The target was mouse glycine-N-acyltransferase-like protein 3 (Glyatl3).

Target sequence: MLVLKCSTKLFILENMLKSHFPESLKVYGAVMNINRGNPFQKEVVLDSWPNFKVIITRREREAETDNLDHYTNAYAVFYKDIRAYQQLLEEHDVINWDQVFQIQGLQSELYAASKAVAKARLLDLDINLASFKAVHFSPVSSVPDHSFLTGPTPRLTYLSVSDADLLNRTWSRGGNQQCLRYLANLIACFPSVCVRDEKGNPVSWGITDQFATMCHGYTLPDHRRKGYSRLVALTLARKLQSRGFPSQGNVLDDNLASINLLKSVQAEFLPCRFHRLILTPAAFSRQAHL

Starting minibinder sequence: SEPIEVYVVLTVPDGRETEYIFEVSPEMSVREVLEFIAEMYGVDPSKWRLTFDGEPLPLDQPLSDLGIEPGATLRIELKE

The two are predicted to dock like this:
Amino acid sequence: MLVLKCSTKLFILENMLKSHFPESLKVYGAVMNINRGNPFQKEVVLDSWPNFKVIITRREREAETDNLDHYTNAYAVFYKDIRAYQQLLEEHDVINWDQVFQIQGLQSELYAASKAVAKARLLDLDINLASFKAVHFSPVSSVPDHSFLTGPTPRLTYLSVSDADLLNRTWSRGGNQQCLRYLANLIACFPSVCVRDEKGNPVSWGITDQFATMCHGYTLPDHRRKGYSRLVALTLARKLQSRGFPSQGNVLDDNLASINLLKSVQAEFLPCRFHRLILTPAAFSRQAHL
Amino acid sequence: SEPIEVYVVLTVPDGRETEYIFEVSPEMSVREVLEFIAEMYGVDPSKWRLTFDGEPLPLDQPLSDLGIEPGATLRIELKE
Repeated sequence: MLVLKCSTKLFILENMLKSHFPESLKVYGAVMNINRGNPFQKEVVLDSWPNFKVIITRREREAETDNLDHYTNAYAVFYKDIRAYQQLLEEHDVINWDQVFQIQGLQSELYAASKAVAKARLLDLDINLASFKAVHFSPVSSVPDHSFLTGPTPRLTYLSVSDADLLNRTWSRGGNQQCLRYLANLIACFPSVCVRDEKGNPVSWGITDQFATMCHGYTLPDHRRKGYSRLVALTLARKLQSRGFPSQGNVLDDNLASINLLKSVQAEFLPCRFHRLILTPAAFSRQAHL
Repeated sequence: SEPIEVYVVLTVPDGRETEYIFEVSPEMSVREVLEFIAEMYGVDPSKWRLTFDGEPLPLDQPLSDLGIEPGATLRIELKE
């Protein structure tokens, strides 16, 4: 087990990860953010250097201050060899298993391998798998076309941290204090785009997460059918691309509105899926019912 | 001081225009405004310029010194 701390090696790693797209995209996004001020206090764990078979990004142990904050306490995984992934997690304390947390990656064996590790370590925990289409925006023209917009000229800007409450209330998996703090931190640290009304209230938006993934695209019901979601998606993709980020996203199979939006902007659906594991120790589940 | 709203227009090569409203501070330099707007359009601010009434805006001056008032229309265009 090696924790890669050398800034020169971390920039070399960032470039090496490009040759493993799309599977490395989650780890790549985390490494880019580590190399650009490390606002989420993350570190890189490898099996070996420079000839690695496994890369895991994790929060620094000292930054894990809330055992229920699985939004922030998320691991991104890339492996060249699934057995090397299993060995690293079995033989070393890479993961803090005594919390609610996530494991994320773009490789199909991630769930089965992680479950096998938990069993081998005799852990009593629930693993909830979600699987998503993975997308990547093609290079977006620097000359915007807004023939799709209807109504008044859009007021285009970014979100402020005070807008996190609105995002927390409108997200189906939100509405709690961990999510509120997480969303506020995303807005504070990473690119966002929003359209505001005349009173300055956000009416359509999109943000970026700690893995450089475009997420939380939403338009208030009364402001739909004006082309705002398309404007927000294209503008955020352009911002990410201008900063050298891989304008990537994830969408559930049954989210037809978002799939249709992505098709309308000619986003490329990748030949892999995004896998998100939420791991909950049994003690936390029983405590939640009391 | 209080932010102002400005219209910013970019003309695509086929003559179509793209227009948004941006909120900016009057004390912002033209350079700062250009960098903000260029990021939103996804263009390189070193290759583009802001104009008002057909005249390039000087990069190191604040908007307040240039007669840029609320509701003004600026253009973003390639440098020659």

Nothing was measured experimentally; all structures and binding effects were computational predictions.

## Candidate 1: position 39

Predicted engagement of the target waned sharply with the substitution of glutamate 39 to tryptophan, in the binder's first helix. Glu39 had rested against target Lys239 and formed a salt bridge with target Arg243, whereas the variant could not be placed reliably on the target. A bulky, neutral ring probably made a poor replacement for a negative charge beside two basic residues. The starting design remained the running best.

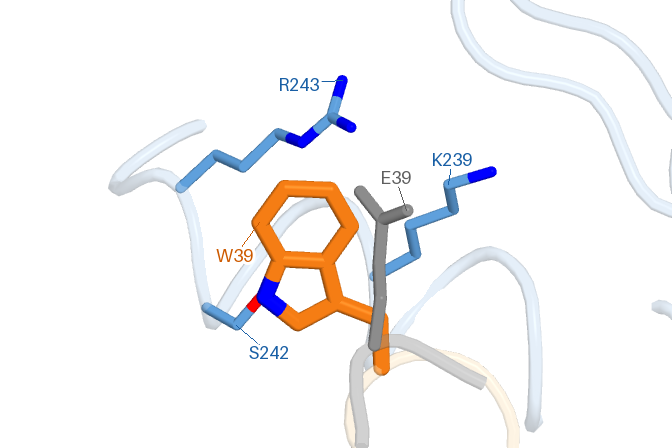
Glutamate 39 to tryptophan, with the old side chain in gray, the new one in orange, and target Lys239, Ser242 and Arg243 in blue. These views use one predicted model apiece and draw its polar contacts as dashes; the text follows the consensus of the predictions, so the two can differ.

## Candidate 2: position 22

The phenylalanine 22 to leucine mutant was predicted to bind far less avidly than the running best and was set aside. Phe22, on the binder's second strand, had only grazed target Leu156, yet with leucine no convincing complex emerged. So slight a contact did not explain so large a loss.

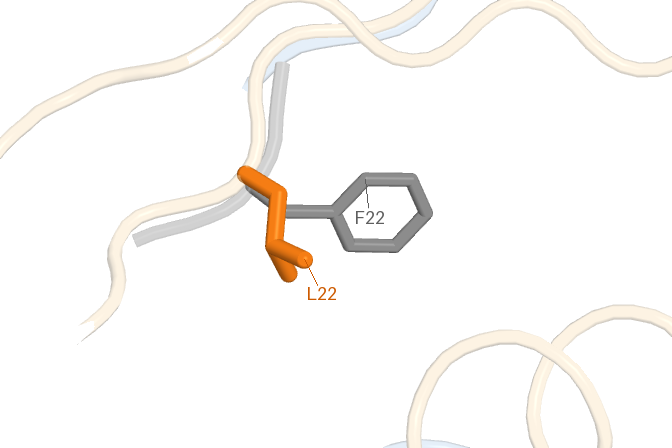
Phenylalanine 22 to leucine, with the old binder overlaid on the new pose and no target residue near enough to draw.

## Candidate 3: position 40

Introducing methionine 40 to phenylalanine gave much tighter predicted binding. In the binder's first helix, Met40 had lain against target Leu156, Thr157 and Tyr158. Phe40 kept the first two contacts, exchanged Tyr158 for target Thr235 in this model, and made a backbone hydrogen bond to target Arg238. A rigid, nonpolar ring may have filled the space between the target's loop and helix better than a flexible chain. This candidate became the running best.

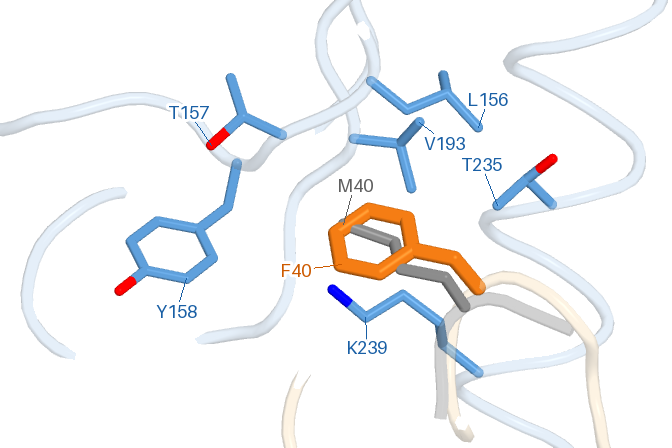
Methionine 40 to phenylalanine among target Leu156, Thr157, Tyr158, Val193, Thr235 and Lys239.

## Candidate 4: position 36

The phenylalanine 36 to threonine variant, set against the running best, was a far weaker binder in the predictions and was dropped. Phe36, one helical turn from binder Phe40, had leaned on target Tyr158. With threonine, the binder's placement became uncertain, plausibly because a small polar side chain could not replace the broad contact between two aromatic residues.

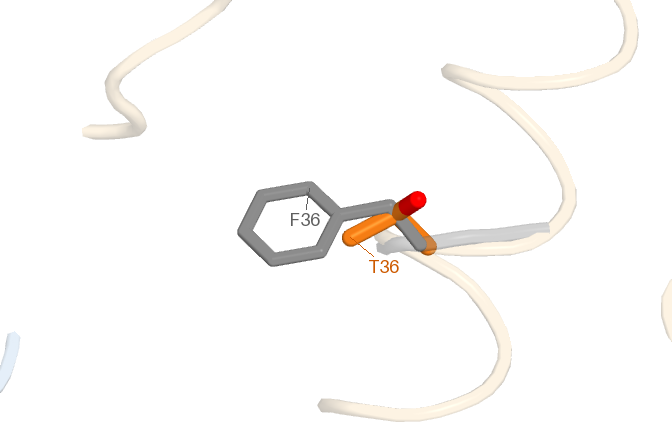
Phenylalanine 36 to threonine, with the old binder superimposed on the new pose and no target residue within drawing range.

## Candidate 5: position 42

Glycine 42 to glutamate in the binder was expected to lower affinity greatly and was not kept. Gly42, in the loop after the first helix, had only brushed target Ser142 and Arg238, and the variant had no dependable bound arrangement. Although an acid near arginine might look attractive, glycine permits backbone angles that other residues disfavor, and the loop may have needed that freedom.

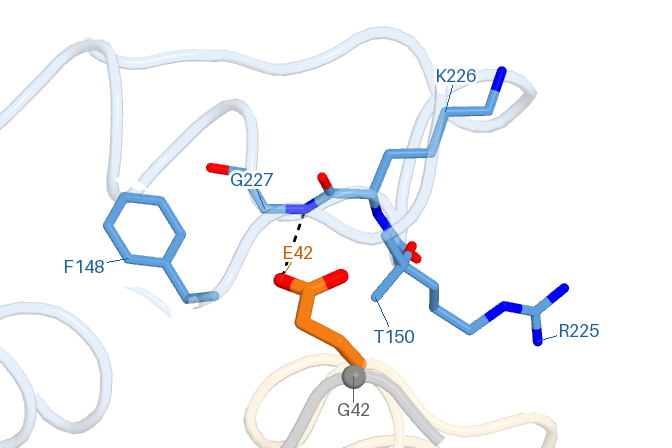
Glycine 42 to glutamate, with the old binder overlaid on the new pose and target Phe148, Thr150, Arg225, Lys226 and Gly227 drawn.

## Candidate 6: position 20

Modelled engagement of the target by the tyrosine 20 to methionine variant persisted essentially unchanged. On the binder's second strand, Tyr20 had touched target His146, Pro154, Leu156 and Leu231 and hydrogen-bonded to His146. Met20 gave up that bond and the Pro154 contact but kept the rest.

Elsewhere, binder Leu10 and Val12 reached target Pro144, and binder Glu39 gained a hydrogen bond to target Tyr158. These additions may have offset the losses. The running best retained tyrosine.

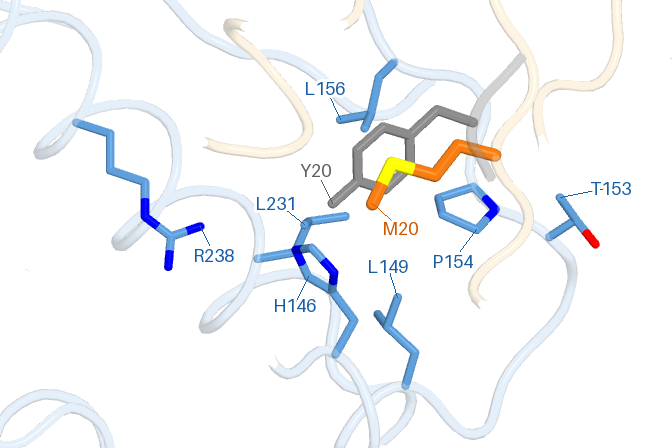
Tyrosine 20 to methionine, with target residues including His146, Pro154, Leu156 and Leu231.

## Candidate 7: position 41

The tyrosine 41 to phenylalanine mutant was predicted to bind more avidly than the running best. Tyr41, at the end of the binder's first helix, had made only glancing contact with target Ser142, Pro144 and Arg238. Phe41 settled against target Pro144 and His146 and formed a backbone hydrogen bond to Arg238. Burying a hydroxyl without a partner is costly, so removing it may have let the ring sit closer.

Binder Tyr7 and Leu10 also gained contacts with target Thr153 and Pro144, respectively, and binder Arg16 hydrogen-bonded to target Ser147, while binder Tyr20 lost target Pro154 and Leu231. Phe41 was carried forward alongside Phe40.

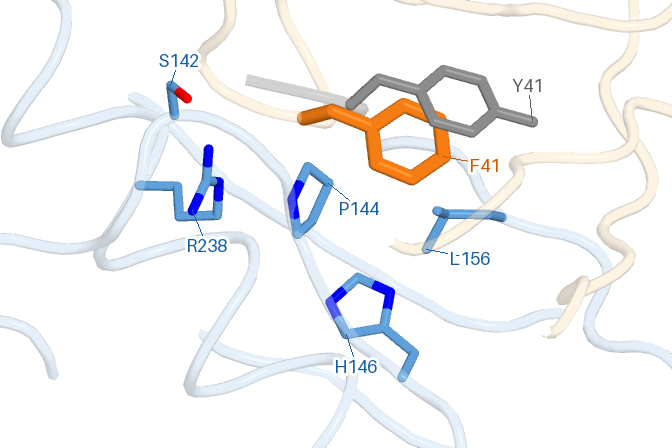
Tyrosine 41 to phenylalanine beside target Ser142, Pro144, His146, Leu156 and Arg238.

## Candidate 8: position 43

With valine 43 to isoleucine introduced, predicted binding held about steady. Both side chains, in the loop after the binder's first helix, rested on target Pro144. Binder Phe41 traded target Pro144 for Thr235, and binder Arg16 lost its hydrogen bond to target Ser147. The extra carbon found no new partner, and the running best kept valine.

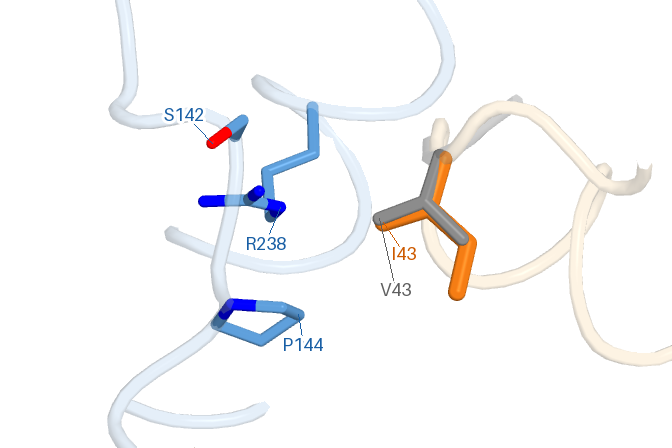
Valine 43 to isoleucine near target Ser142, Pro144 and Arg238.

## Candidate 9: position 22

Set against the running best, the phenylalanine 22 to methionine variant was computed to be a roughly equivalent binder and was not adopted. Binder Phe22 by now lay against target Leu156, which Met22 only skimmed. Gains elsewhere, including a salt bridge from binder Glu39 to target Lys239, came with losses such as the contact of binder Pro13 with target Val143.

The ring was apparently dispensable here. Unbranched methionine may have fitted where leucine had not, but the two were tried in different backgrounds, which limited the comparison.

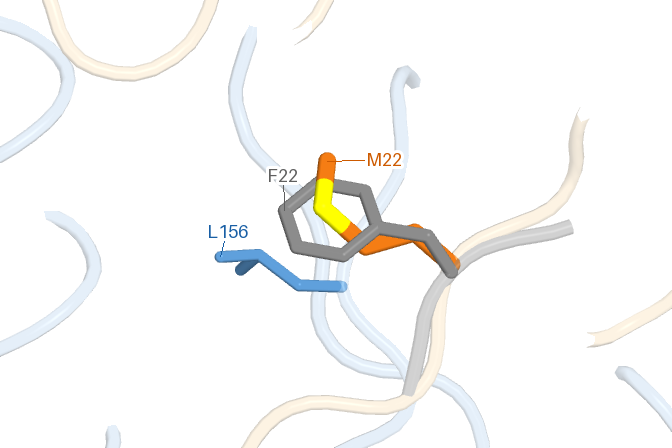
Phenylalanine 22 to methionine next to target Leu156.

## Candidate 10: position 43

Valine 43 to phenylalanine in the binder was expected to leave affinity largely intact. Where valine had sat against target Pro144, the ring made only light contact with target Ser142, Pro144 and Arg238. Binder Phe41 gained target Thr235, but binder Glu39 lost its salt bridge to target Arg243, and binder Arg16 its bond to target Ser147. The loop seemed to tolerate the bulk without profiting from it, so the running best stood.

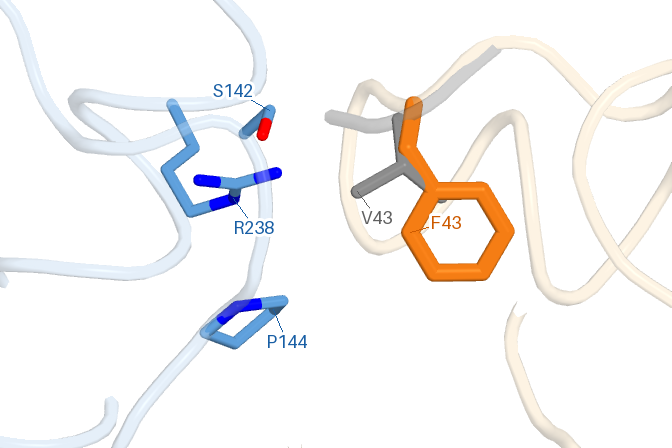
Valine 43 to phenylalanine near target Ser142, Pro144 and Arg238.

## Candidate 11: position 43

Predicted engagement of the target by the valine 43 to leucine variant intensified slightly. Binder Leu43 met target Pro144 as valine had, while binder Phe41 lost its contact with that proline. Leucine branches farther from the backbone than valine or isoleucine and may have fitted a little more comfortably, though the contacts did not explain the gain. Leu43 joined the running best.

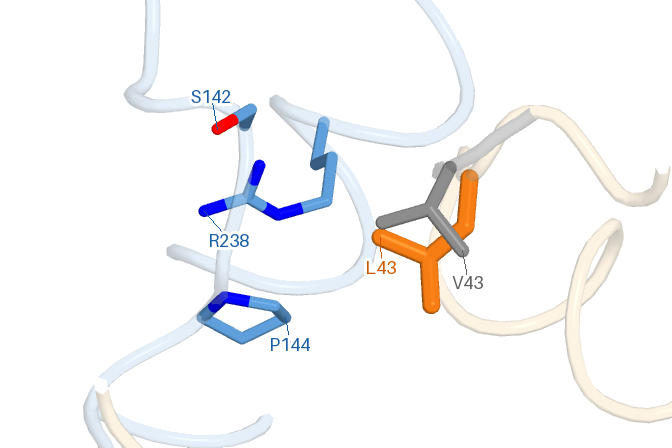
Valine 43 to leucine near target Ser142, Pro144 and Arg238.

## Candidate 12: position 41

The phenylalanine 41 to glutamate mutant was predicted to bind much less avidly than the running best and was discarded. Binder Phe41 had pressed against target His146 and Leu156, with a backbone hydrogen bond to target Arg238. Glutamate yielded no trustworthy complex. Together with the tyrosine result, this suggested a site that preferred a nonpolar side chain despite the nearby arginine.

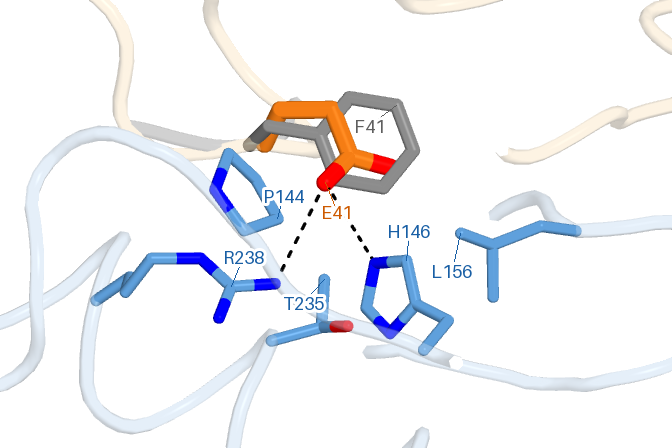
Phenylalanine 41 to glutamate, with target Pro144, His146, Leu156, Thr235 and Arg238.

## Candidate 13: position 21

Introducing isoleucine 21 to tryptophan gave far looser predicted binding, so isoleucine stayed. Ile21 had tied the binder's second strand to target Pro154 and Leu156 through backbone-to-backbone hydrogen bonds, while touching target Thr153 and Arg155. Trp21 preserved all of this, so its own contacts did not account for the drop.

Its neighbors changed, however: binder Glu19 lost both its hydrogen bond and its packing with target Thr153, and binder Phe22 lost target Leu156. The large ring may have disturbed the strand's fit, outweighing new contacts made by binder Arg16 and Tyr20.

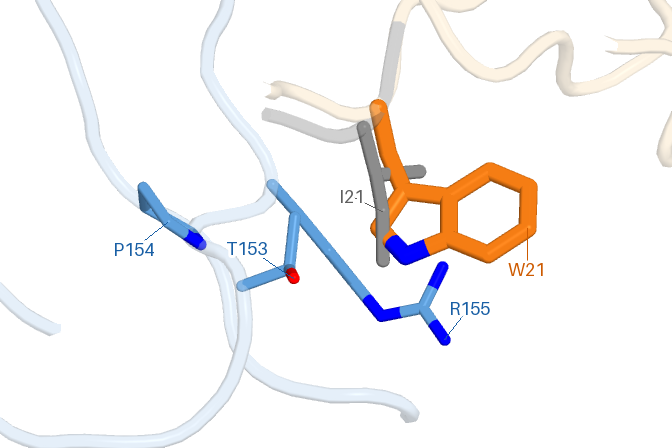
Isoleucine 21 to tryptophan alongside target Thr153, Pro154 and Arg155.

## Candidate 14: position 40

The phenylalanine 40 to tyrosine variant was modelled as a far weaker binder than the running best and was not retained. Binder Phe40 had by this stage nestled among target Leu156, Thr157, Tyr158, Val193 and Thr235. Tyr40 hydrogen-bonded to target Lys239 and to the backbone of Thr157 and Tyr158, but lost packing against Tyr158 and Val193.

Despite some gains elsewhere, binder Tyr20 and Phe41 both lost target Leu156, and Phe41 also lost target His146. Accommodating the hydroxyl probably shifted this cluster of rings, at a cost that the hydrogen bonds did not repay.

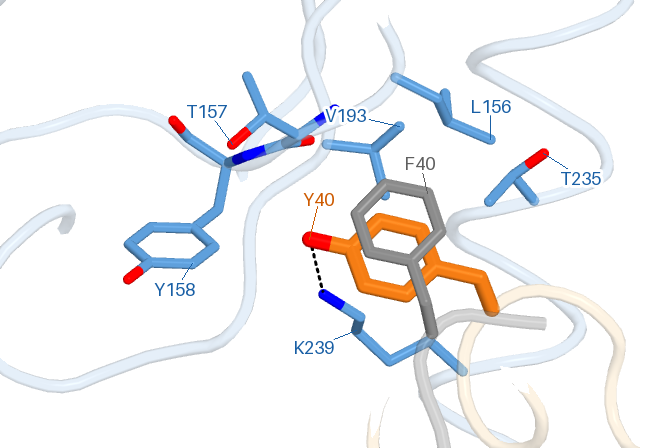
Phenylalanine 40 to tyrosine among target Leu156, Thr157, Tyr158, Val193, Thr235 and Lys239.

## What the predictions favored

The best design overall combined methionine 40 to phenylalanine, tyrosine 41 to phenylalanine and valine 43 to leucine. It had a confidently modelled interface and was predicted to bind far better than the starting design.

Final sequence: SEPIEVYVVLTVPDGRETEYIFEVSPEMSVREVLEFIAEFFGLDPSKWRLTFDGEPLPLDQPLSDLGIEPGATLRIELKE

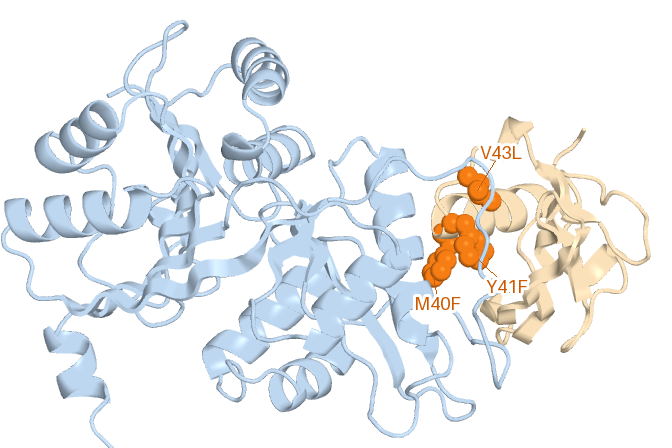
The whole final complex, with the target in pale blue, the binder in pale orange and the side chains that differ from the start as orange spheres.

The predictions favored a binder that held the target with both a strand and a helix. On the strand, Ile21 paired with the backbone of target Pro154 and Leu156 and was much preferred to tryptophan. Binder positions 20 and 22 each accepted their aromatic residue or methionine. On the helix, phenylalanine was favored at position 36 against target Tyr158, at 40 among target Leu156, Val193 and Thr235, and at 41 against target His146 and Leu156. In the following loop, glycine was preferred at 42, while 43 accepted every nonpolar residue tried beside target Pro144, with leucine slightly ahead.

Around this core, binder Glu5, Arg16 and Glu39 formed salt bridges with target Arg155, Asp145 and Arg243, respectively, although only Glu39 was tested. The predictions argued against hydroxyl-bearing rings at binder positions 40 and 41, glutamate at 41 or 42, threonine at 36, tryptophan at 21 or 39 and, at least in the starting background, leucine at 22.